User: The target is an RNase H type-1 domain-containing protein from Cellvibrionales.

Target sequence: MVIRLIANGGCRRDEATGFLSKLGAWAYLLESGGNTSHSYGTALNTTDHKMELTAVIEGLKAIPTASHIQIMLNSEYVMNGATIWIYTWKRNNWRTSKHEAVPNKELWVTLEELISSHLRITWRLERNMHGNHRGYFVDRLCQLALKEVVSGMH

Starting minibinder: MPRVTLEEPVEIARREPVTDATLERLIRLLGEVFGEPGAARSVVEDARVESGGDPARFAELFERESRAFQTYMQAYDAREAALARR

Predicted complex (target, then binder):
Amino acid sequence: MVIRLIANGGCRRDEATGFLSKLGAWAYLLESGGNTSHSYGTALNTTDHKMELTAVIEGLKAIPTASHIQIMLNSEYVMNGATIWIYTWKRNNWRTSKHEAVPNKELWVTLEELISSHLRITWRLERNMHGNHRGYFVDRLCQLALKEVVSGMH
Amino acid sequence: MPRVTLEEPVEIARREPVTDATLERLIRLLGEVFGEPGAARSVVEDARVESGGDPARFAELFERESRAFQTYMQAYDAREAALARR
Repeated sequence: MVIRLIANGGCRRDEATGFLSKLGAWAYLLESGGNTSHSYGTALNTTDHKMELTAVIEGLKAIPTASHIQIMLNSEYVMNGATIWIYTWKRNNWRTSKHEAVPNKELWVTLEELISSHLRITWRLERNMHGNHRGYFVDRLCQLALKEVVSGMH
Repeated sequence: MPRVTLEEPVEIARREPVTDATLERLIRLLGEVFGEPGAARSVVEDARVESGGDPARFAELFERESRAFQTYMQAYDAREAALARR
């Protein structure tokens, strides 16, 4: 059985001020046969890339047994990191060719450990999340998460 | 006005061969059920591709994916409604 994980995340832009908000959200949807589950969350002082990584991490954590998993996302950053860059990073002790720490190293180490704990991970880059019903829902969860935080501040 | 429910498009998927005309009809009906035309097209196209052209498999996938999406959106709508009461 192949489990589907659909994940996305990002930061809110402040429409009133025009400045990029440091408030971000992440969400995932899991599908296993006819069963589904989802979750979402927020973070302060974060970035789009951190939220994209967090969404995948939290989704993988929610799968209790080693499984075959297909991950659908629209993040080229996470896709490229997980499928290409991670092998070089591991070989180079998580440093770039210029001997600097890989950005978001701790999240990448966590993701690598989760990937290794499962039987097989395949990746699907979906450039149009809103054109896919699963991606549409995940994006709506992210927007709900942001609305909940903003509403709670009032 | 009567609400379109999943029963009609599900029965069509079970009964009719997988033709372009049937698929477009299913997209239209499912779009009315969801209130989300793009999601309806996505569900139908996913079921068609995954079924590999097998009508029994298409009907199974169509029903499963349609009900799953309806459940997803019901959860979202409930949470958004609760938030609006604040």

All structures and binding outcomes here are computed predictions, not measurements.

In the binder, Glu65 forms salt bridges with target Arg4 and Arg134, close to the like-charged target Glu31. What does E65L do?

Reply: Predicted affinity is lower, so the starting design remains the running best. Leu65 only grazes target Arg134, and a nonpolar side chain probably suits these charged surroundings poorly.

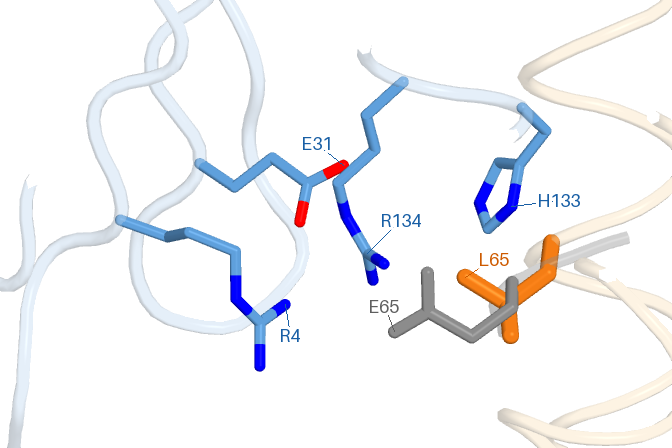
E65L with target Arg4, Glu31, His133 and Arg134, showing the old side chain in gray, the new in orange and target residues in blue. In every panel, a dashed line is a polar contact in that particular model; the discussion ignores those that don't recur across predictions.

User: Binder Val43 packs on target His133. How does V43S fare?

Reply: It underperforms in silico and has no reliable pose. Small, polar serine may cover the histidine ring less well than valine.

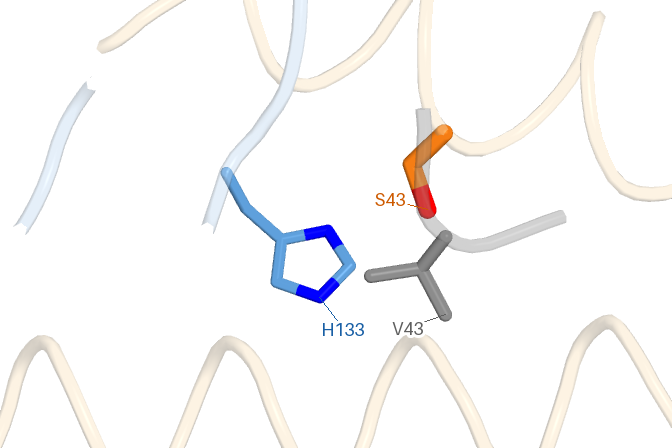
V43S beside target His133.

User: What about R64H/F69L/Y72V? Arg64 touches target Gly34, Phe69 rests on target His133 and Tyr136, and Tyr72 packs on target Leu29, Thr36 and Phe137 while hydrogen-bonding to Glu31.

Reply: This mutant is far inferior by the score, and its placement is uncertain. Shrinking both aromatics may hollow out the interface, but no substitution can be blamed individually.

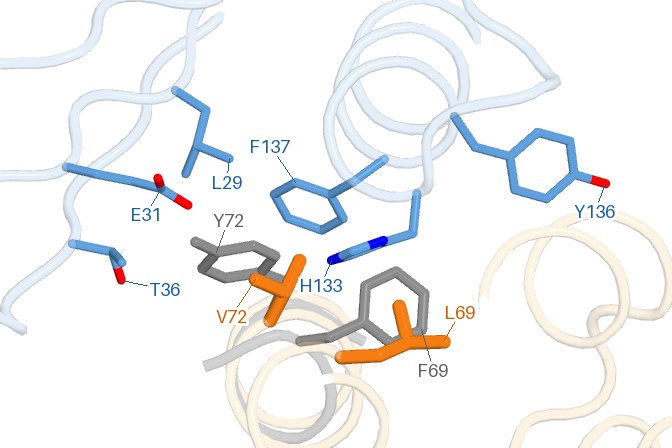
Y72V and F69L with target Leu29, Thr36, His133, Tyr136 and Phe137.

User: Binder Met73 lies against target Tyr136. And M73L?

Reply: It is predicted to destabilize the complex. Leu73 makes no lasting target contact, suggesting that methionine's longer, flexible chain is needed to reach the ring.

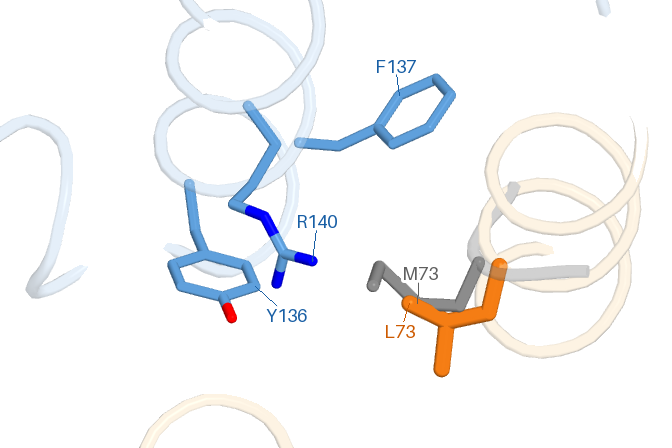
M73L with target Tyr136, Phe137 and Arg140.

User: The binder's terminal Arg86 just brushes target Ser151. Does R86E matter?

Reply: Predicted affinity is essentially unchanged, and the starting design stays. Glu86 is equally peripheral, which likely explains why reversing the charge matters so little.

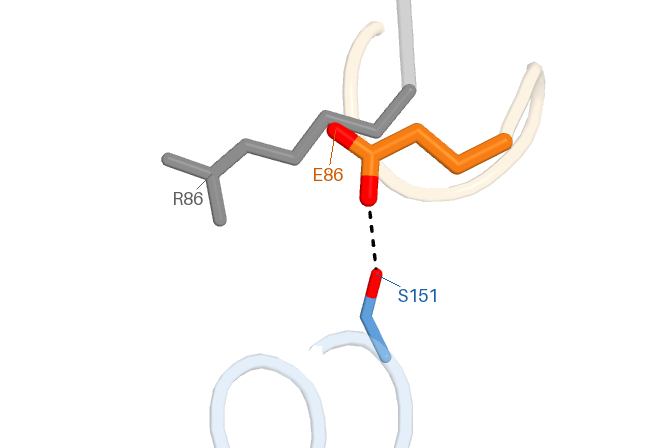
R86E near target Ser151.

User: Glu36, in a binder loop, packs on and hydrogen-bonds to target Tyr136. What happens with E36D?

Reply: Predicted affinity is much lower, with no dependable pose. Aspartate keeps the charge but is a carbon shorter, so it may fall short of the tyrosine.

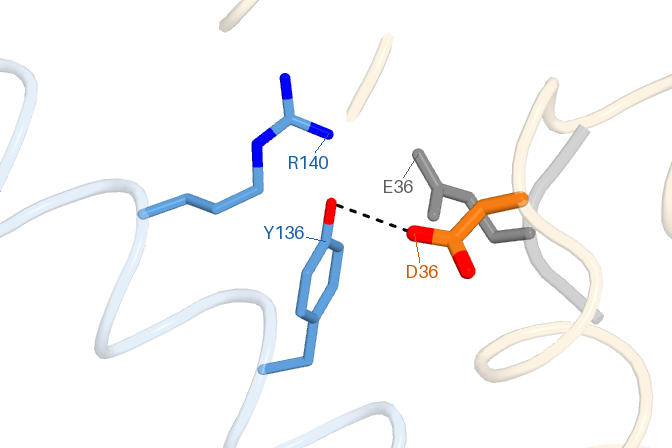
E36D with target Tyr136 and Arg140.

User: Next is S42H/V43L/L83Y. Ser42 packs on target Asn132 and His133, hydrogen-bonding to the latter's backbone and side chain. Val43 also touches that histidine, and Leu83 meets target Lys147 and Glu148.

Reply: The mutant underperforms badly in silico and cannot be placed with confidence. Larger side chains may crowd target His133, though the effects are not separable.

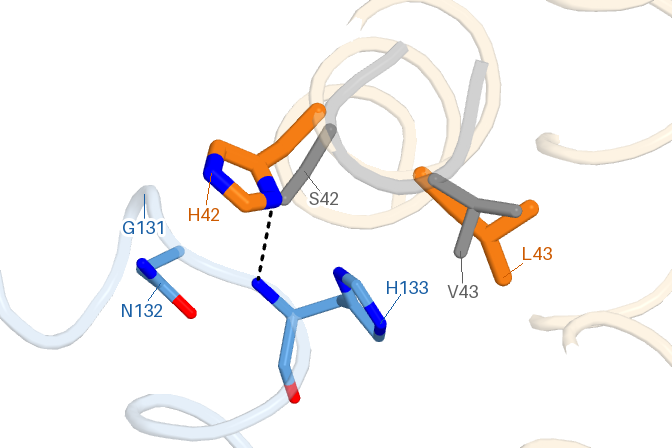
S42H and V43L with target Gly131, Asn132 and His133.

User: Binder Arg64 packs on Gly34 in a target loop. How about R64Q alone?

Reply: Predicted affinity is higher, making this the running best. Gln64 keeps that packing and hydrogen-bonds to the backbone of target Gly33, plausibly because an amide suits exposed glycine backbone. Elsewhere, binder Met73 gains target Phe137, and binder Glu65 no longer sits close to target Glu31.

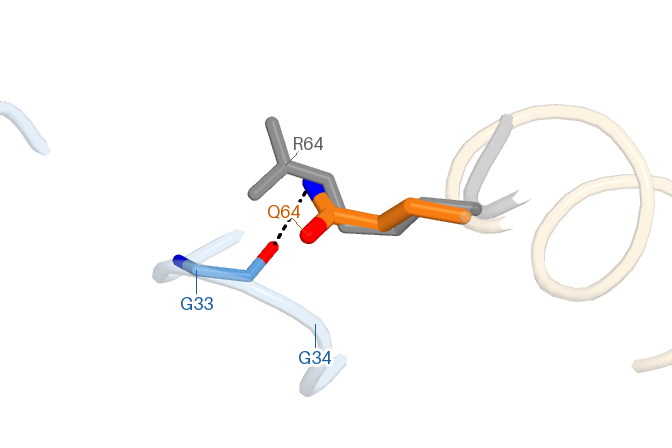
R64Q with target Gly33 and Gly34.

User: Now A39F/S42N/Y72R. Ala39 touches target His133, Ser42 hydrogen-bonds to it, and Tyr72 covers target Leu29, Thr36 and Phe137.

Reply: It is predicted to destabilize the complex severely, and no trustworthy pose emerges. Bulk near the histidine or charge on the largely nonpolar patch could each be responsible.

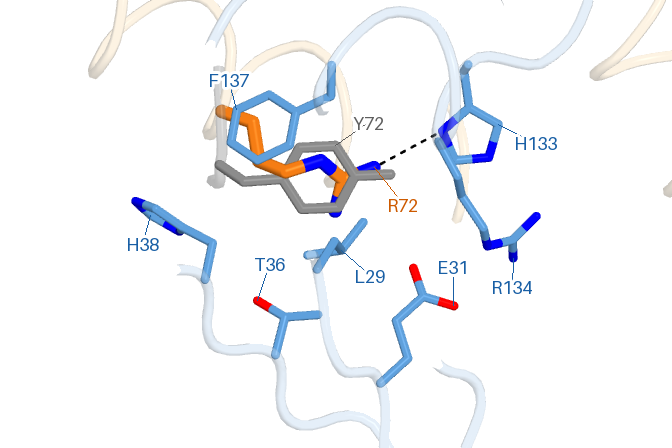
Y72R with target Leu29, Thr36, His38 and Phe137.

User: A39P/E65Q/Y72L changes the same Ala39 and Tyr72, plus Glu65, which now pairs with target Arg134. What results?

Reply: The mutant is superior by the score and becomes the running best. Pro39 packs on target His133 and Tyr136, Leu72 meets target Leu29, His38 and Phe137, and Gln65 only skims target His133 and Arg134. Binder Gln64 loses its hydrogen bond, and binder Met73 its contact with target Phe137. Better nonpolar fit may outweigh these losses and the missing salt bridge, but the credit belongs to the set.

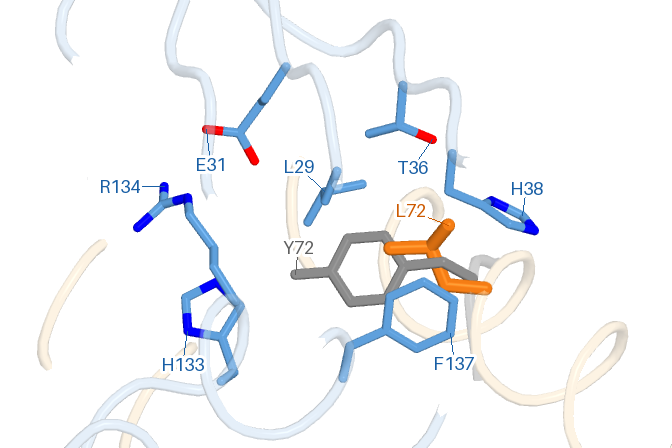
Y72L with target Leu29, Thr36, His38 and Phe137.

User: With binder Gln65 hardly touching target His133 and Arg134, what does Q65Y do?

Reply: It performs about equally in silico, so Gln65 stays. Tyr65 hydrogen-bonds to target Arg4, and other contacts appear, including a salt bridge from binder Asp77 to target Arg140. Why these bring no gain is unclear.

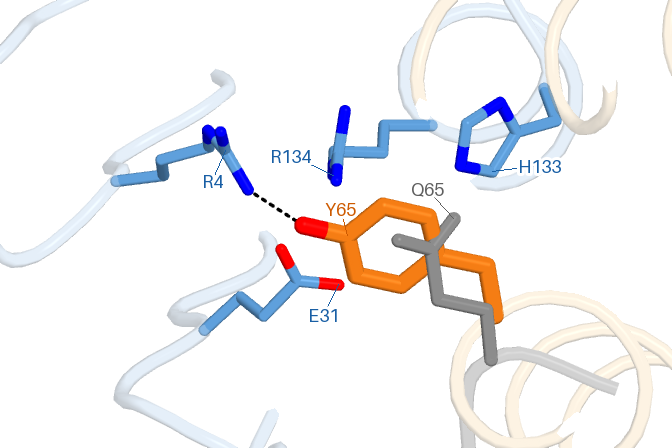
Q65Y with target Arg4, Glu31, His133 and Arg134.

User: Binder Phe69 packs on target His133. And F69M?

Reply: This one is inferior by the score. Met69 touches target His133 and Phe137, but binder Glu36 stops packing on target Tyr136. A rigid ring probably fits this aromatic cluster better.

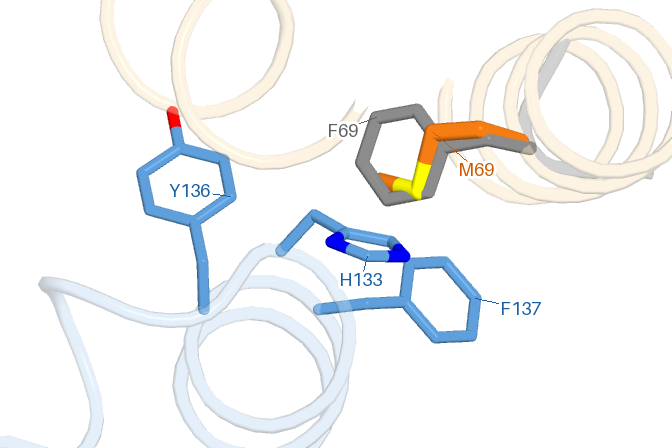
F69M with target His133, Tyr136 and Phe137.

User: Binder Asp46 touches target His133 and forms a salt bridge with target Arg134. How does D46W compare?

Reply: Predicted affinity is about level, and Asp46 is kept. Trp46 packs on target Arg134, while binder Gln65 gains hydrogen bonds to target Glu31, His133 and Arg134, perhaps offsetting the lost charge pair.

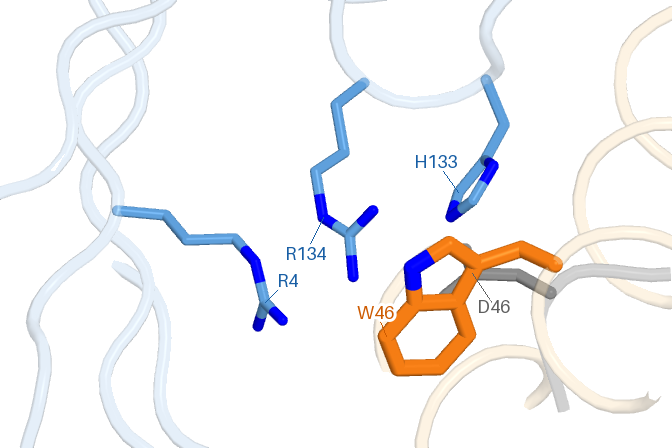
D46W with target Arg4, His133 and Arg134.

User: Binder Leu83 rests on target Lys147, Glu148 and Ser151. What about L83A?

Reply: The two are comparable by the score, so Leu83 remains. Ala83 retains only target Glu148, implying that packing at this edge contributes little.

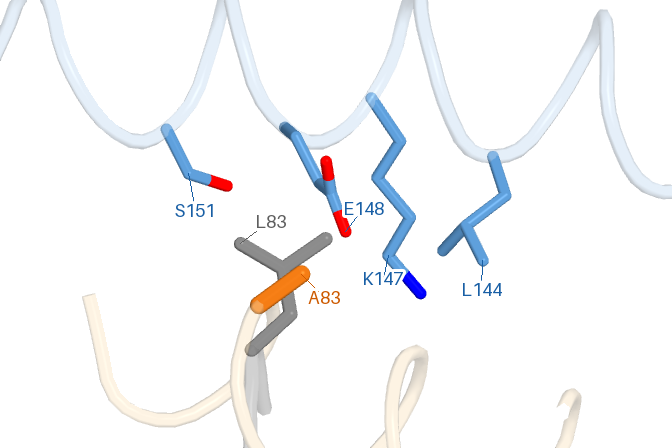
L83A with target Leu144, Lys147, Glu148 and Ser151.

User: Binder Ala75 has no persistent target contact. What does A75G do?

Reply: It outperforms the running best in silico and replaces it. Gly75 makes no steady contact either, but binder Gln64 regains its hydrogen bond to target Gly33, and binder Met73 again reaches target Phe137. Glycine usually weakens helices, so the gain may be indirect, perhaps through a small shift in how the helix sits.

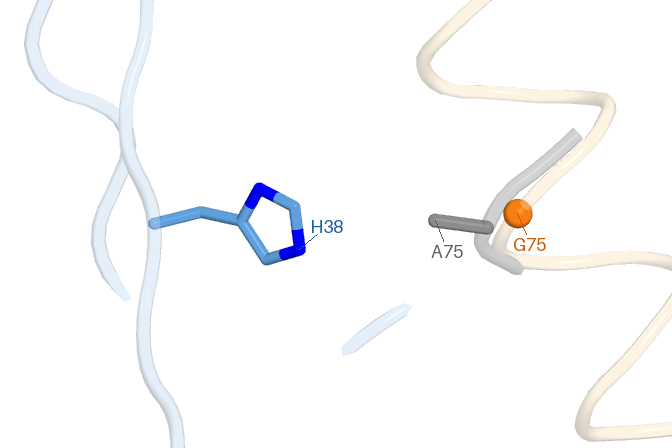
A75G near target His38.

User: Consider S42L/Q64H/F69L. Ser42 hydrogen-bonds to target His133, Gln64 to the backbone of target Gly33 and Gly34, and Phe69 packs on target His133 and Tyr136.

Reply: Predicted affinity is far lower, and the pose is unresolved. Removing a hydroxyl, an amide and a ring together probably costs too much, though their shares are unknown.

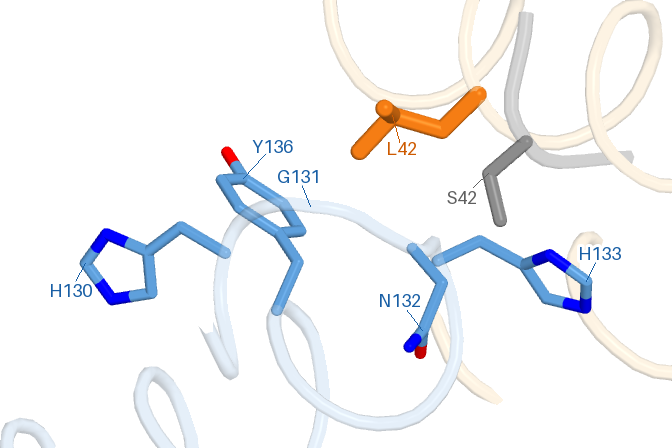
S42L with target Gly131, Asn132, His133 and Tyr136.

User: And E36R/V43F/L72M? Glu36 packs on target Tyr136, Val43 on target His133, and Leu72 on target Leu29, Thr36 and Phe137.

Reply: It is predicted to destabilize the complex greatly. Arg36 and Phe43 keep their partners and add hydrogen bonds to them, Phe43 through its backbone, but Met72 retains only target Phe137. Binder Ser42 stops packing on target His133, and binder Gln64 loses its hydrogen bonds. The binder may sit less well overall, despite a new salt bridge from its Glu80 to target Arg140.

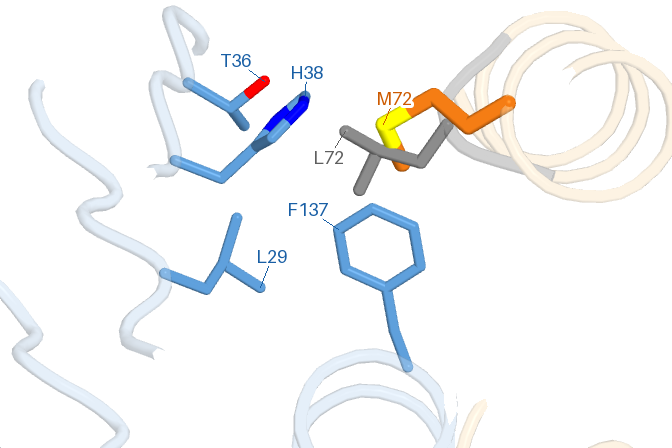
L72M with target Leu29, Thr36, His38 and Phe137.

User: What of V43A/E50S/R79Q? Val43 touches target His133, Glu50 forms a salt bridge with target Arg4, and Arg79 packs on target Leu144.

Reply: The mutant underperforms in silico. Ala43 still packs on target His133 and adds a backbone hydrogen bond, and Gln79 keeps target Leu144. Ser50 scarcely reaches target Arg4, however, and binder Gln64 loses its bond to target Gly33. The missing salt bridge may contribute, but it is not tested alone.

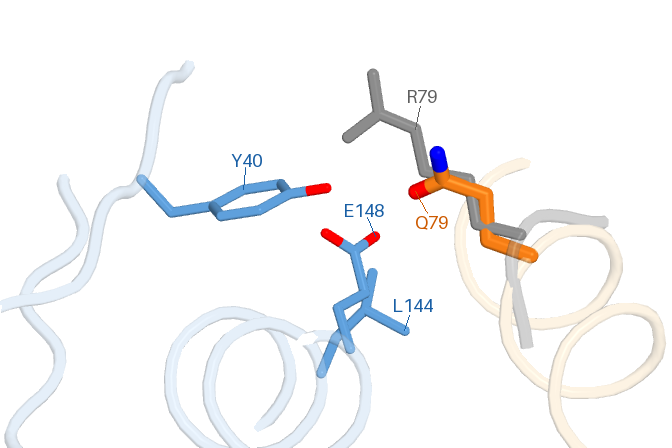
R79Q with target Tyr40, Leu144 and Glu148.

User: Which design is best overall, and what does this target want?

Reply: The best carries A39P/R64Q/E65Q/Y72L/A75G. It is far superior to the start by the score, with a confidently modelled interface.

Final sequence: MPRVTLEEPVEIARREPVTDATLERLIRLLGEVFGEPGPARSVVEDARVESGGDPARFAELFEQQSRAFQTLMQGYDAREAALARR

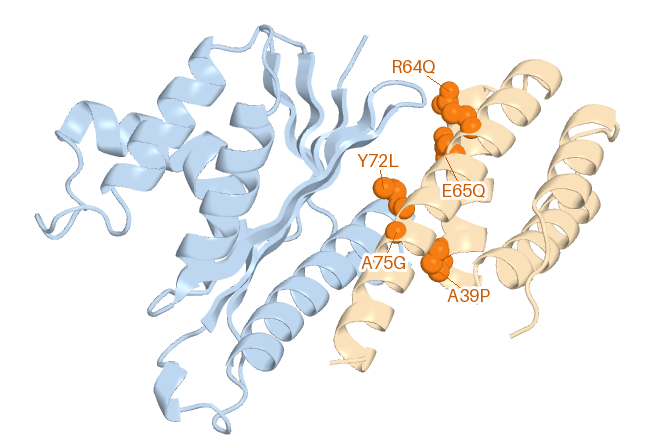
The final complex, with the target pale blue, the binder pale orange and side chains that differ from the start as orange spheres.

The predictions favor close packing around target His133, Tyr136 and Phe137. On the binder, that means a long side chain like Glu36, compact Pro39 and Val43, a small hydrogen-bonding Ser42, aromatic Phe69, aliphatic Leu72 and flexible Met73. They also favor an amide at binder position 64 for the target's glycine loop, and glycine at 75.

Binder Glu50, Tyr76 and Glu80 engage target Arg4, Arg140 and Lys147 respectively, though none is tested alone. Binder positions 46, 83 and 86 look tolerant, and 65 accepts glutamine or tyrosine. The predictions argue against leucine at 65, shortening 36 or 73, serine at 43, removing the ring at 69 and, less certainly because it comes only in combinations, added bulk at 42 or 43.